Interviewer: The target is a cellulose binding domain-containing protein from Actinoplanes.

Target sequence: MSLVPSPSPSPSLSLSPTETRSFESTAATPSRTTRPPARNVTGQYRVLESYGDSFIGEVLLTNTTGAPQSWRVTVVVPASVTGLRTSWLESLPQPRHSVSGRTHTWTSTVDLAARSTGQLRFHFEHDGGAVSPSSCTVDGASCR

Starting nanobody: EVQLVESGGGLVQAGGSLRLSCVASGIDISLEPMAWYRQPPGNERDWVATIYLRLIDYADSVKGRFTVSRDNAKNTLYLQMNSLEPEDTATYYCWDFYYQIWGQGTLVTVSS

Predicted structure:
């Protein structure tokens, strides 16, 4: 079974329409006690180092599920970012990288193991302006 | 052609020290993230440390005992291993993340 340790079952929001008792109900589900669904792979962004005209950022990938998971990271950089020097995934098989305009995408080539993490790192050049990404997602969900 | 050649391995008593070298050719190691890995006998290859510019990370099992460094003029990556333990016995490899290549490895044996 999954070794997902911390994410214990959690309560869910429940809305109960207790007013109506009428029955001939359809397959409606008036209330439920559910945990939020586990995300496949989530990301957390931070800047690791700054060098004046460049910086190294990281998306910390987390797979809290009990199965290996593929992933795709998308980072849209601000216009002040002028290029990518290099990128790498720490200690794991390297992803495939592509770029279109200011949108950088890394796609897993080997699934991220169950209940594990990955450190995707990238070294961007910039002209002295903003270095925060305009957008960072993992499988479409915003990085934290 | 890109080549990585490790050296400096050998037999050492527990508590001792060794410095491994990885001489690179065909690439400039100052421009790329580089790593040390090790493969204990009969086991999978384990990450040891990564260096890129001022960014340096270590596996928990070696933190405080091992130090990675490089000499850009000699295009050489080093791994200084102190306070060696028998569990450090392995073949040590250097690795280039961009070209995804290994060296041939250098054997370190730590006797108790």

All structures and binding effects discussed here are computed, not measured.

Binder Leu55, in CDR2, rests against target Leu48, Glu49, Ile56, Trp88 and Arg121. Could Leu55Thr give a tighter hold?

Designer: No, a far looser predicted hold, with no reliable pose. Threonine is probably too short and polar for this largely greasy patch.

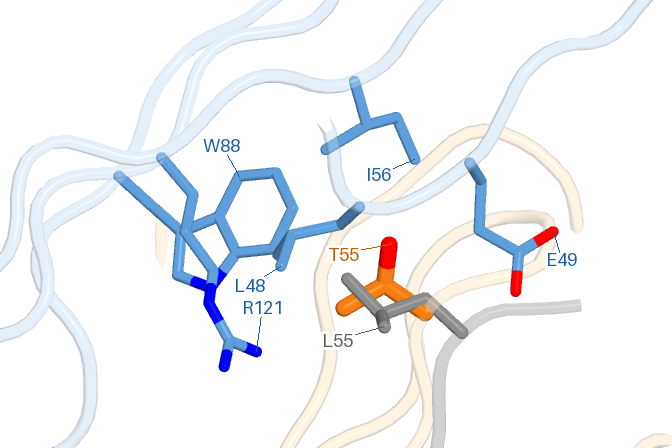
Leu55Thr on the parent's pose, with the old side chain gray, the new orange, and target residues, including Leu48, Ile56 and Trp88, blue. Only one of the repeated predictions is pictured each time, with dashes for its possible hydrogen bonds; the text follows the consensus of the predictions, so the two can differ.

Interviewer: Binder Arg54 forms a salt bridge with target Glu49, hydrogen-bonds to the Ser50 backbone and touches Tyr51. Is Arg54Tyr/Leu55Asp better, worse or a tie?

Designer: Much worse in the prediction, and its placement is uncertain. Losing a positive charge and adding a negative one near target Glu49 could both hurt.

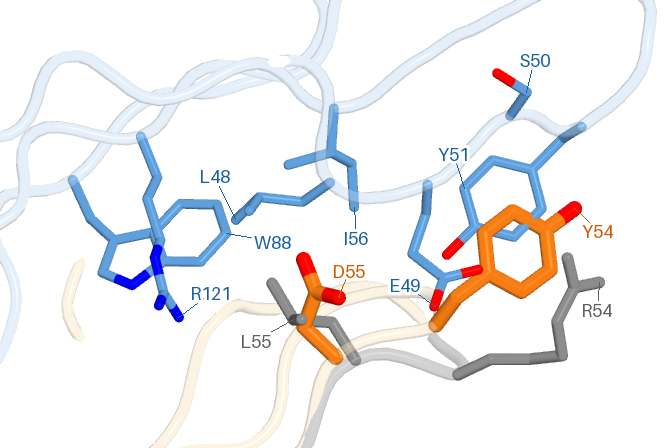
Arg54Tyr/Leu55Asp on the parent's pose, near target Glu49, Tyr51 and Trp88.

Interviewer: Binder Pro33, in CDR1, touches target Thr86 and Trp88, while binder Leu53, in CDR2, meets target Tyr51. Does Pro33Val/Leu53Ile hold on any differently?

Designer: Yes, it is predicted to hold far better, and it becomes the parent. Val33 touches target Trp88, and Ile53 keeps target Tyr51. The contacts don't explain the gain. These beta-branched side chains may settle the loops, but neither mutation can be credited alone.

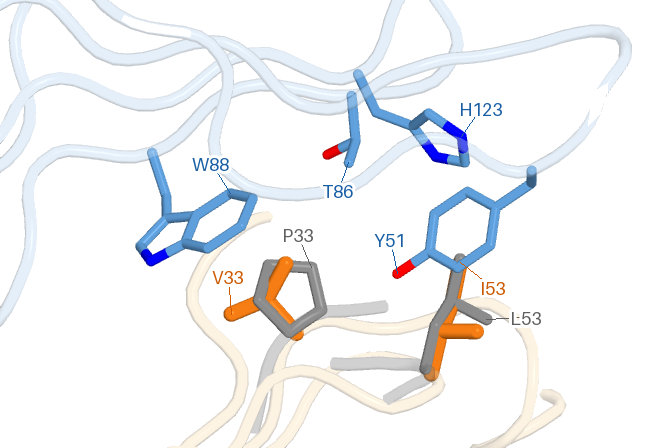
Pro33Val/Leu53Ile with target Tyr51, Thr86 and Trp88.

Interviewer: Binder Tyr52, in CDR2, lies against target Ile56, Thr86 and Trp88 and hydrogen-bonds to His123. Binder Phe97, in CDR3, meets target Trp88, Glu90 and Gln94. Is binding gained or reduced with Tyr52Lys/Phe97Trp?

Designer: Predicted binding is sharply reduced, and no convincing pose emerges. Lysine gives up aromatic packing and tryptophan may crowd its neighbors, so either could be responsible.

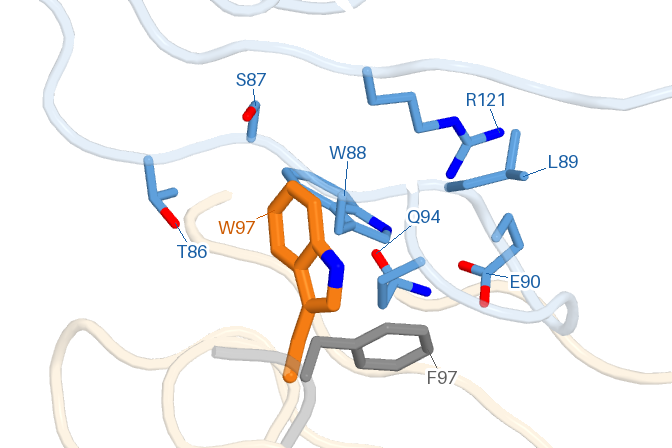
Phe97Trp on the parent's pose, near target Trp88, Glu90 and Gln94.

Interviewer: The parent's Arg54 still pairs with target Glu49 and leans on Tyr51. Could Arg54Ser tighten the hold?

Designer: No, the modelled hold is much looser. Serine hydrogen-bonds to target Tyr51, but the salt bridge is gone. A small neutral side chain apparently cannot replace arginine's reach and charge.

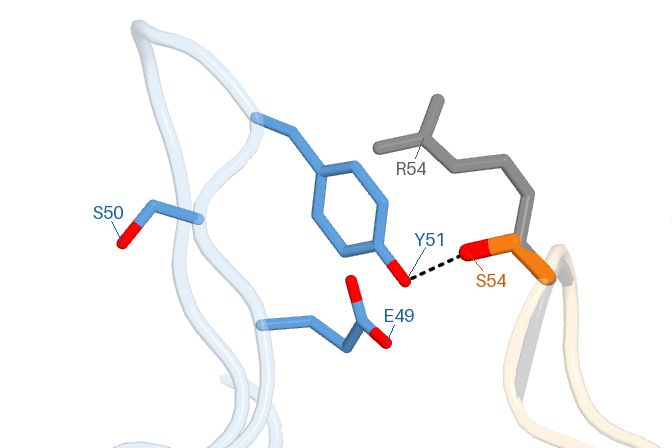
Arg54Ser with target Glu49, Ser50 and Tyr51.

Interviewer: Arg54Trp puts a large ring at that same binder position. Better, worse or a tie?

Designer: Far worse, by prediction, with no dependable pose. A ring could in principle stack on target Tyr51, but it offers Glu49 no countercharge, which likely matters more.

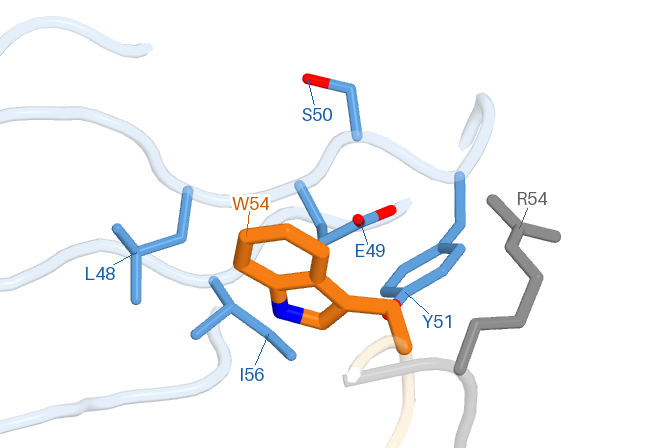
Arg54Trp on the parent's pose, near target Glu49 and Tyr51.

Interviewer: Tyr52Asn/Ile53Tyr changes the binder residues facing target His123 and Tyr51, respectively. Does the hold change?

Designer: Yes, this mutant is expected to lose much of its hold, and its contacts are uncertain. Asparagine probably leaves the old ring's space unfilled, though the added bulk next door may also hurt.

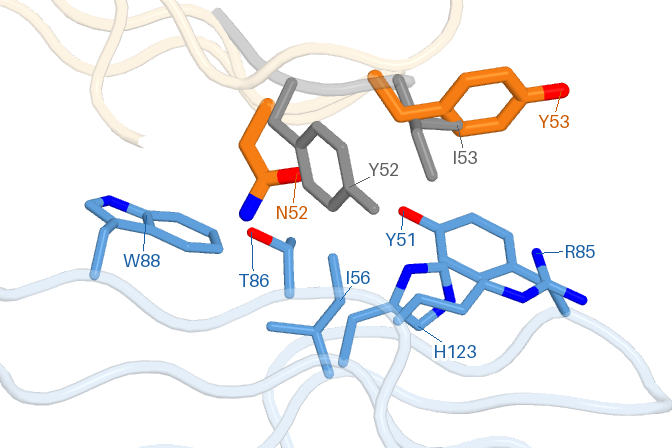
Tyr52Asn/Ile53Tyr on the parent's pose, near target Tyr51, Trp88 and His123.

Interviewer: Binder Tyr52 and Phe97 both touch target Trp88. Does Tyr52His/Phe97Leu gain or lose binding?

Designer: It loses heavily in the prediction and has no clear placement. Both replacements are smaller, which may loosen the packing around that tryptophan.

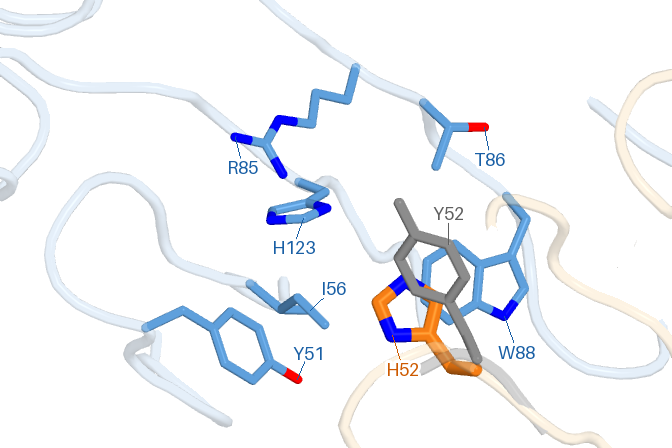
Tyr52His on the parent's pose, near target Ile56, Trp88 and His123.

Interviewer: The parent's Leu55 contacts target Leu48, Ile56, Trp88 and Arg121, and its Phe97 also meets that tryptophan. Could Leu55Val/Phe97Ser grip more tightly?

Designer: No, the computed grip is far weaker, and the pose shifts. Val55 makes no lasting contact, while Ser97 only grazes target Thr86 and Ser87. Shrinking both side chains seems to remove hydrophobic support that positions the binder.

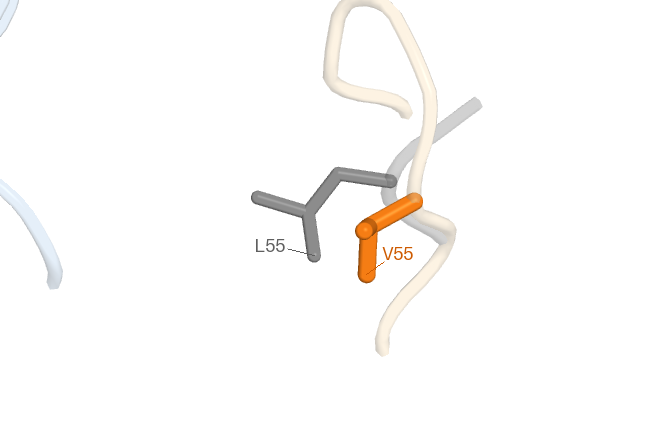
Leu55Val, with the parent laid onto the new pose and no target residue close enough to draw.

Interviewer: Tyr52Phe/Arg54Ser alters the binder's partners for target His123 and Glu49. Would you call it better, worse or tied?

Designer: Much worse, as modelled, without a trustworthy pose. Phenylalanine lacks the hydrogen-bonding hydroxyl, but Arg54Ser is already costly alone, so the hydroxyl's worth remains unknown.

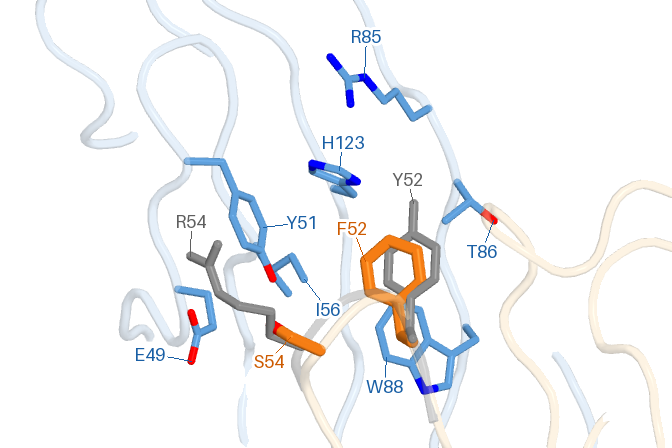
Tyr52Phe/Arg54Ser on the parent's pose, near target Glu49, Trp88 and His123.

Interviewer: Binder Val33 sits against target Trp88, and binder Arg54 pairs with target Glu49. With Val33Met/Arg54Val swapped in, is the hold different?

Designer: Yes, the predicted hold drops steeply, leaving the pose unresolved. The missing salt bridge may be enough to explain it, so this says little about methionine.

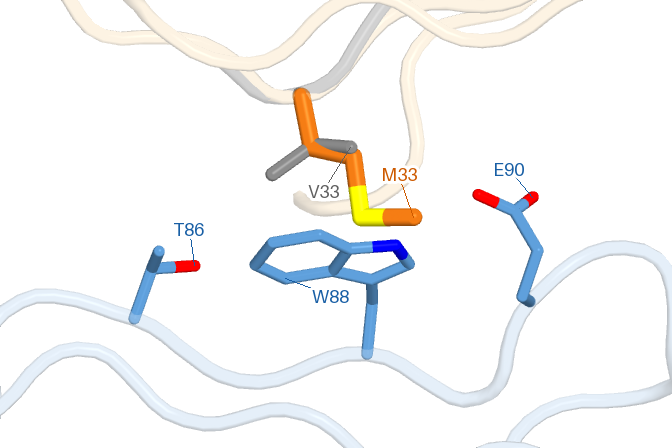
Val33Met on the parent's pose, near target Thr86, Trp88 and Glu90.

Interviewer: Tyr52Ile alone replaces the binder's ring among target Ile56, Thr86, Trp88 and His123. Is binding gained or reduced?

Designer: Greatly reduced, the prediction says. The binder adopts a different pose, where Ile52 touches only target Ile56. Being hydrophobic seems insufficient here: the site probably needs the flat ring, its hydrogen bond, or both.

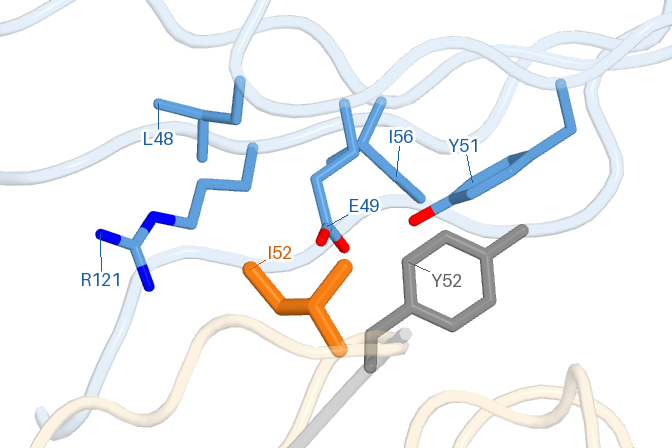
Tyr52Ile, with the parent laid onto the new pose, near target Leu48, Tyr51 and Ile56.

Interviewer: Binder Tyr52 and Leu55 share target Ile56 and Trp88. Could Tyr52Trp/Leu55Ile strengthen the hold?

Designer: No, a much weaker hold is expected, with no settled pose. The residues stay aromatic and aliphatic, respectively, which suggests that exact shape matters at one or both positions.

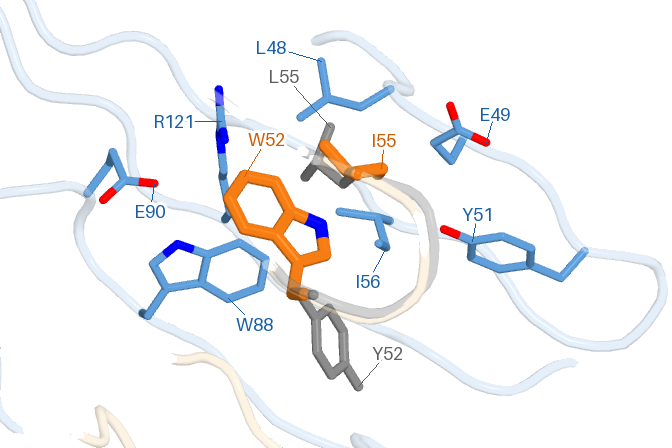
Tyr52Trp/Leu55Ile on the parent's pose, near target Leu48, Ile56 and Trp88.

Interviewer: Leu55Ala leaves the binder a methyl group facing target Leu48, Ile56 and Trp88. Better, worse or a tie?

Designer: Predicted to be far worse, with no credible placement. Alanine adds no polarity, so taken with Leu55Thr, this points to lost packing as the likely cause.

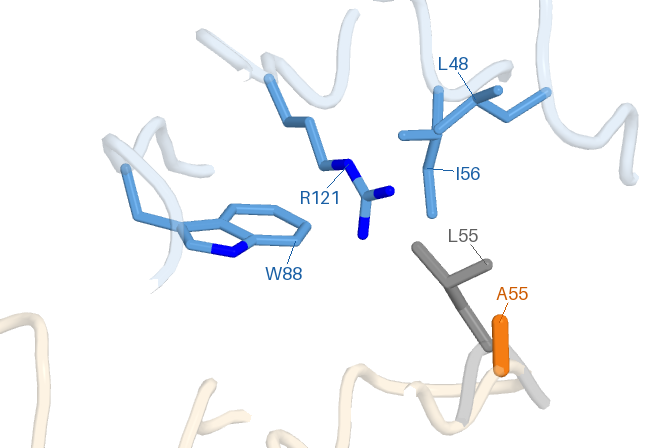
Leu55Ala on the parent's pose, near target Leu48, Ile56 and Trp88.

Interviewer: Arg54Val, by itself, changes the binder residue beside target Glu49 and Tyr51. Does this mutant hold on differently?

Designer: Yes, its modelled hold is far poorer and its pose uncertain. Valine cannot pair with glutamate, which probably accounts for the loss even without Val33Met.

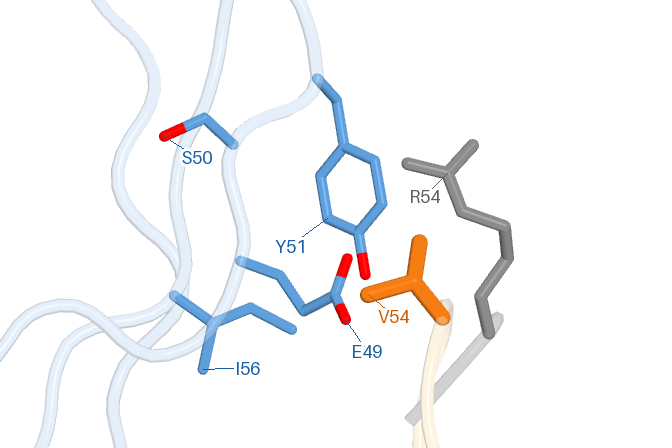
Arg54Val on the parent's pose, near target Glu49, Tyr51 and Ile56.

Interviewer: Arg54Asn offers those same target residues a polar amide. Does binding rise or fall?

Designer: Computed binding falls a long way, and no firm pose appears. Asparagine can hydrogen-bond, but it is short and neutral, again suggesting that target Glu49 needs a positive charge within reach.

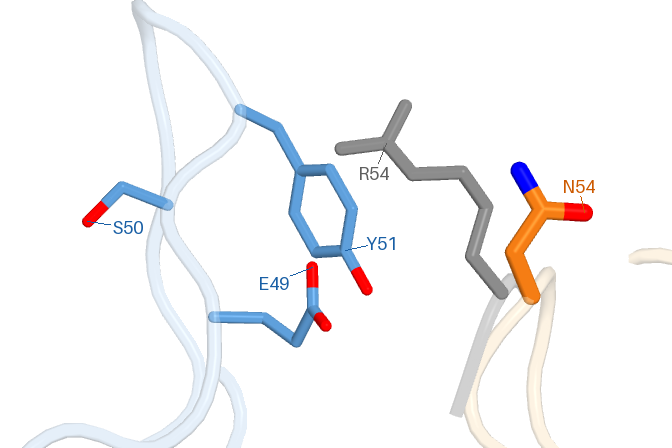
Arg54Asn on the parent's pose, near target Glu49, Ser50 and Tyr51.

Interviewer: Binder Phe97 lies against target Trp88, Glu90 and Gln94. Could Phe97Tyr give a tighter hold?

Designer: Yes, a tighter predicted hold, and the mutation is kept. The pose shifts, with the ring still against target Trp88 and Gln94 and a new hydrogen bond to the backbone of target Ser91. The hydroxyl likely adds an anchor on that loop while preserving aromatic packing.

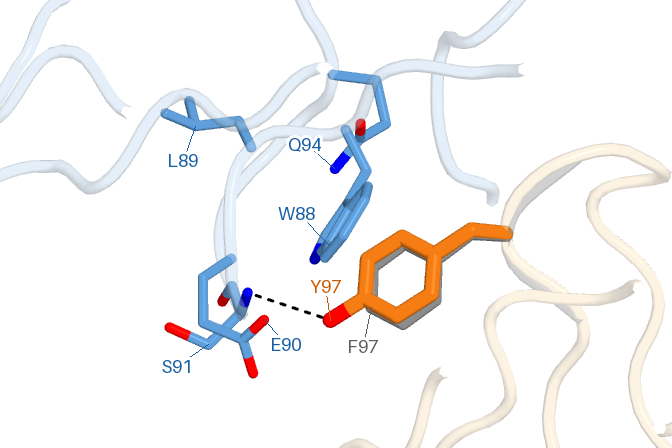
Phe97Tyr, with the parent laid onto the new pose, near target Trp88, Ser91 and Gln94.

Interviewer: Which design comes out best overall?

Designer: Pro33Val/Leu53Ile/Phe97Tyr, which has a confidently modelled interface and is predicted to bind far better than the start.

Its sequence: EVQLVESGGGLVQAGGSLRLSCVASGIDISLEVMAWYRQPPGNERDWVATIYIRLIDYADSVKGRFTVSRDNAKNTLYLQMNSLEPEDTATYYCWDYYYQIWGQGTLVTVSS

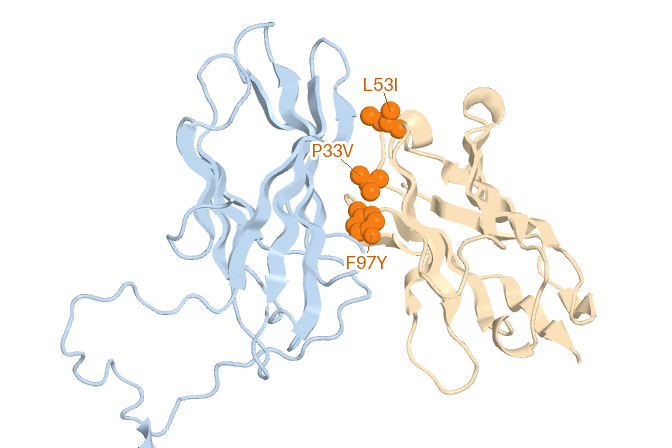
The final complex, with the target pale blue, the binder pale orange and the Pro33Val/Leu53Ile/Phe97Tyr side chains as orange spheres.

Interviewer: What does this target want from a binder?

Designer: The predictions favor close packing on the target strands bearing Leu48, Ile56 and Trp88, with polar partners nearby. Binder CDR2 carries much of this: tyrosine at 52 to pack and hydrogen-bond with target His123, arginine at 54 to pair with target Glu49, and leucine at 55 to fill the greasy patch.

They also favor binder Val33 and Ile53 as a pair, and tyrosine at 97 to reach the target Ser91 backbone. Other modelled contacts, including binder Thr50 with target Glu90 and binder Asp57 with target Arg121, remain untested by mutation.

The predictions argue against removing the binder's charge at 54, shortening Leu55 or giving up the ring at 52. The changes they reward are modest ones that leave those anchors in place.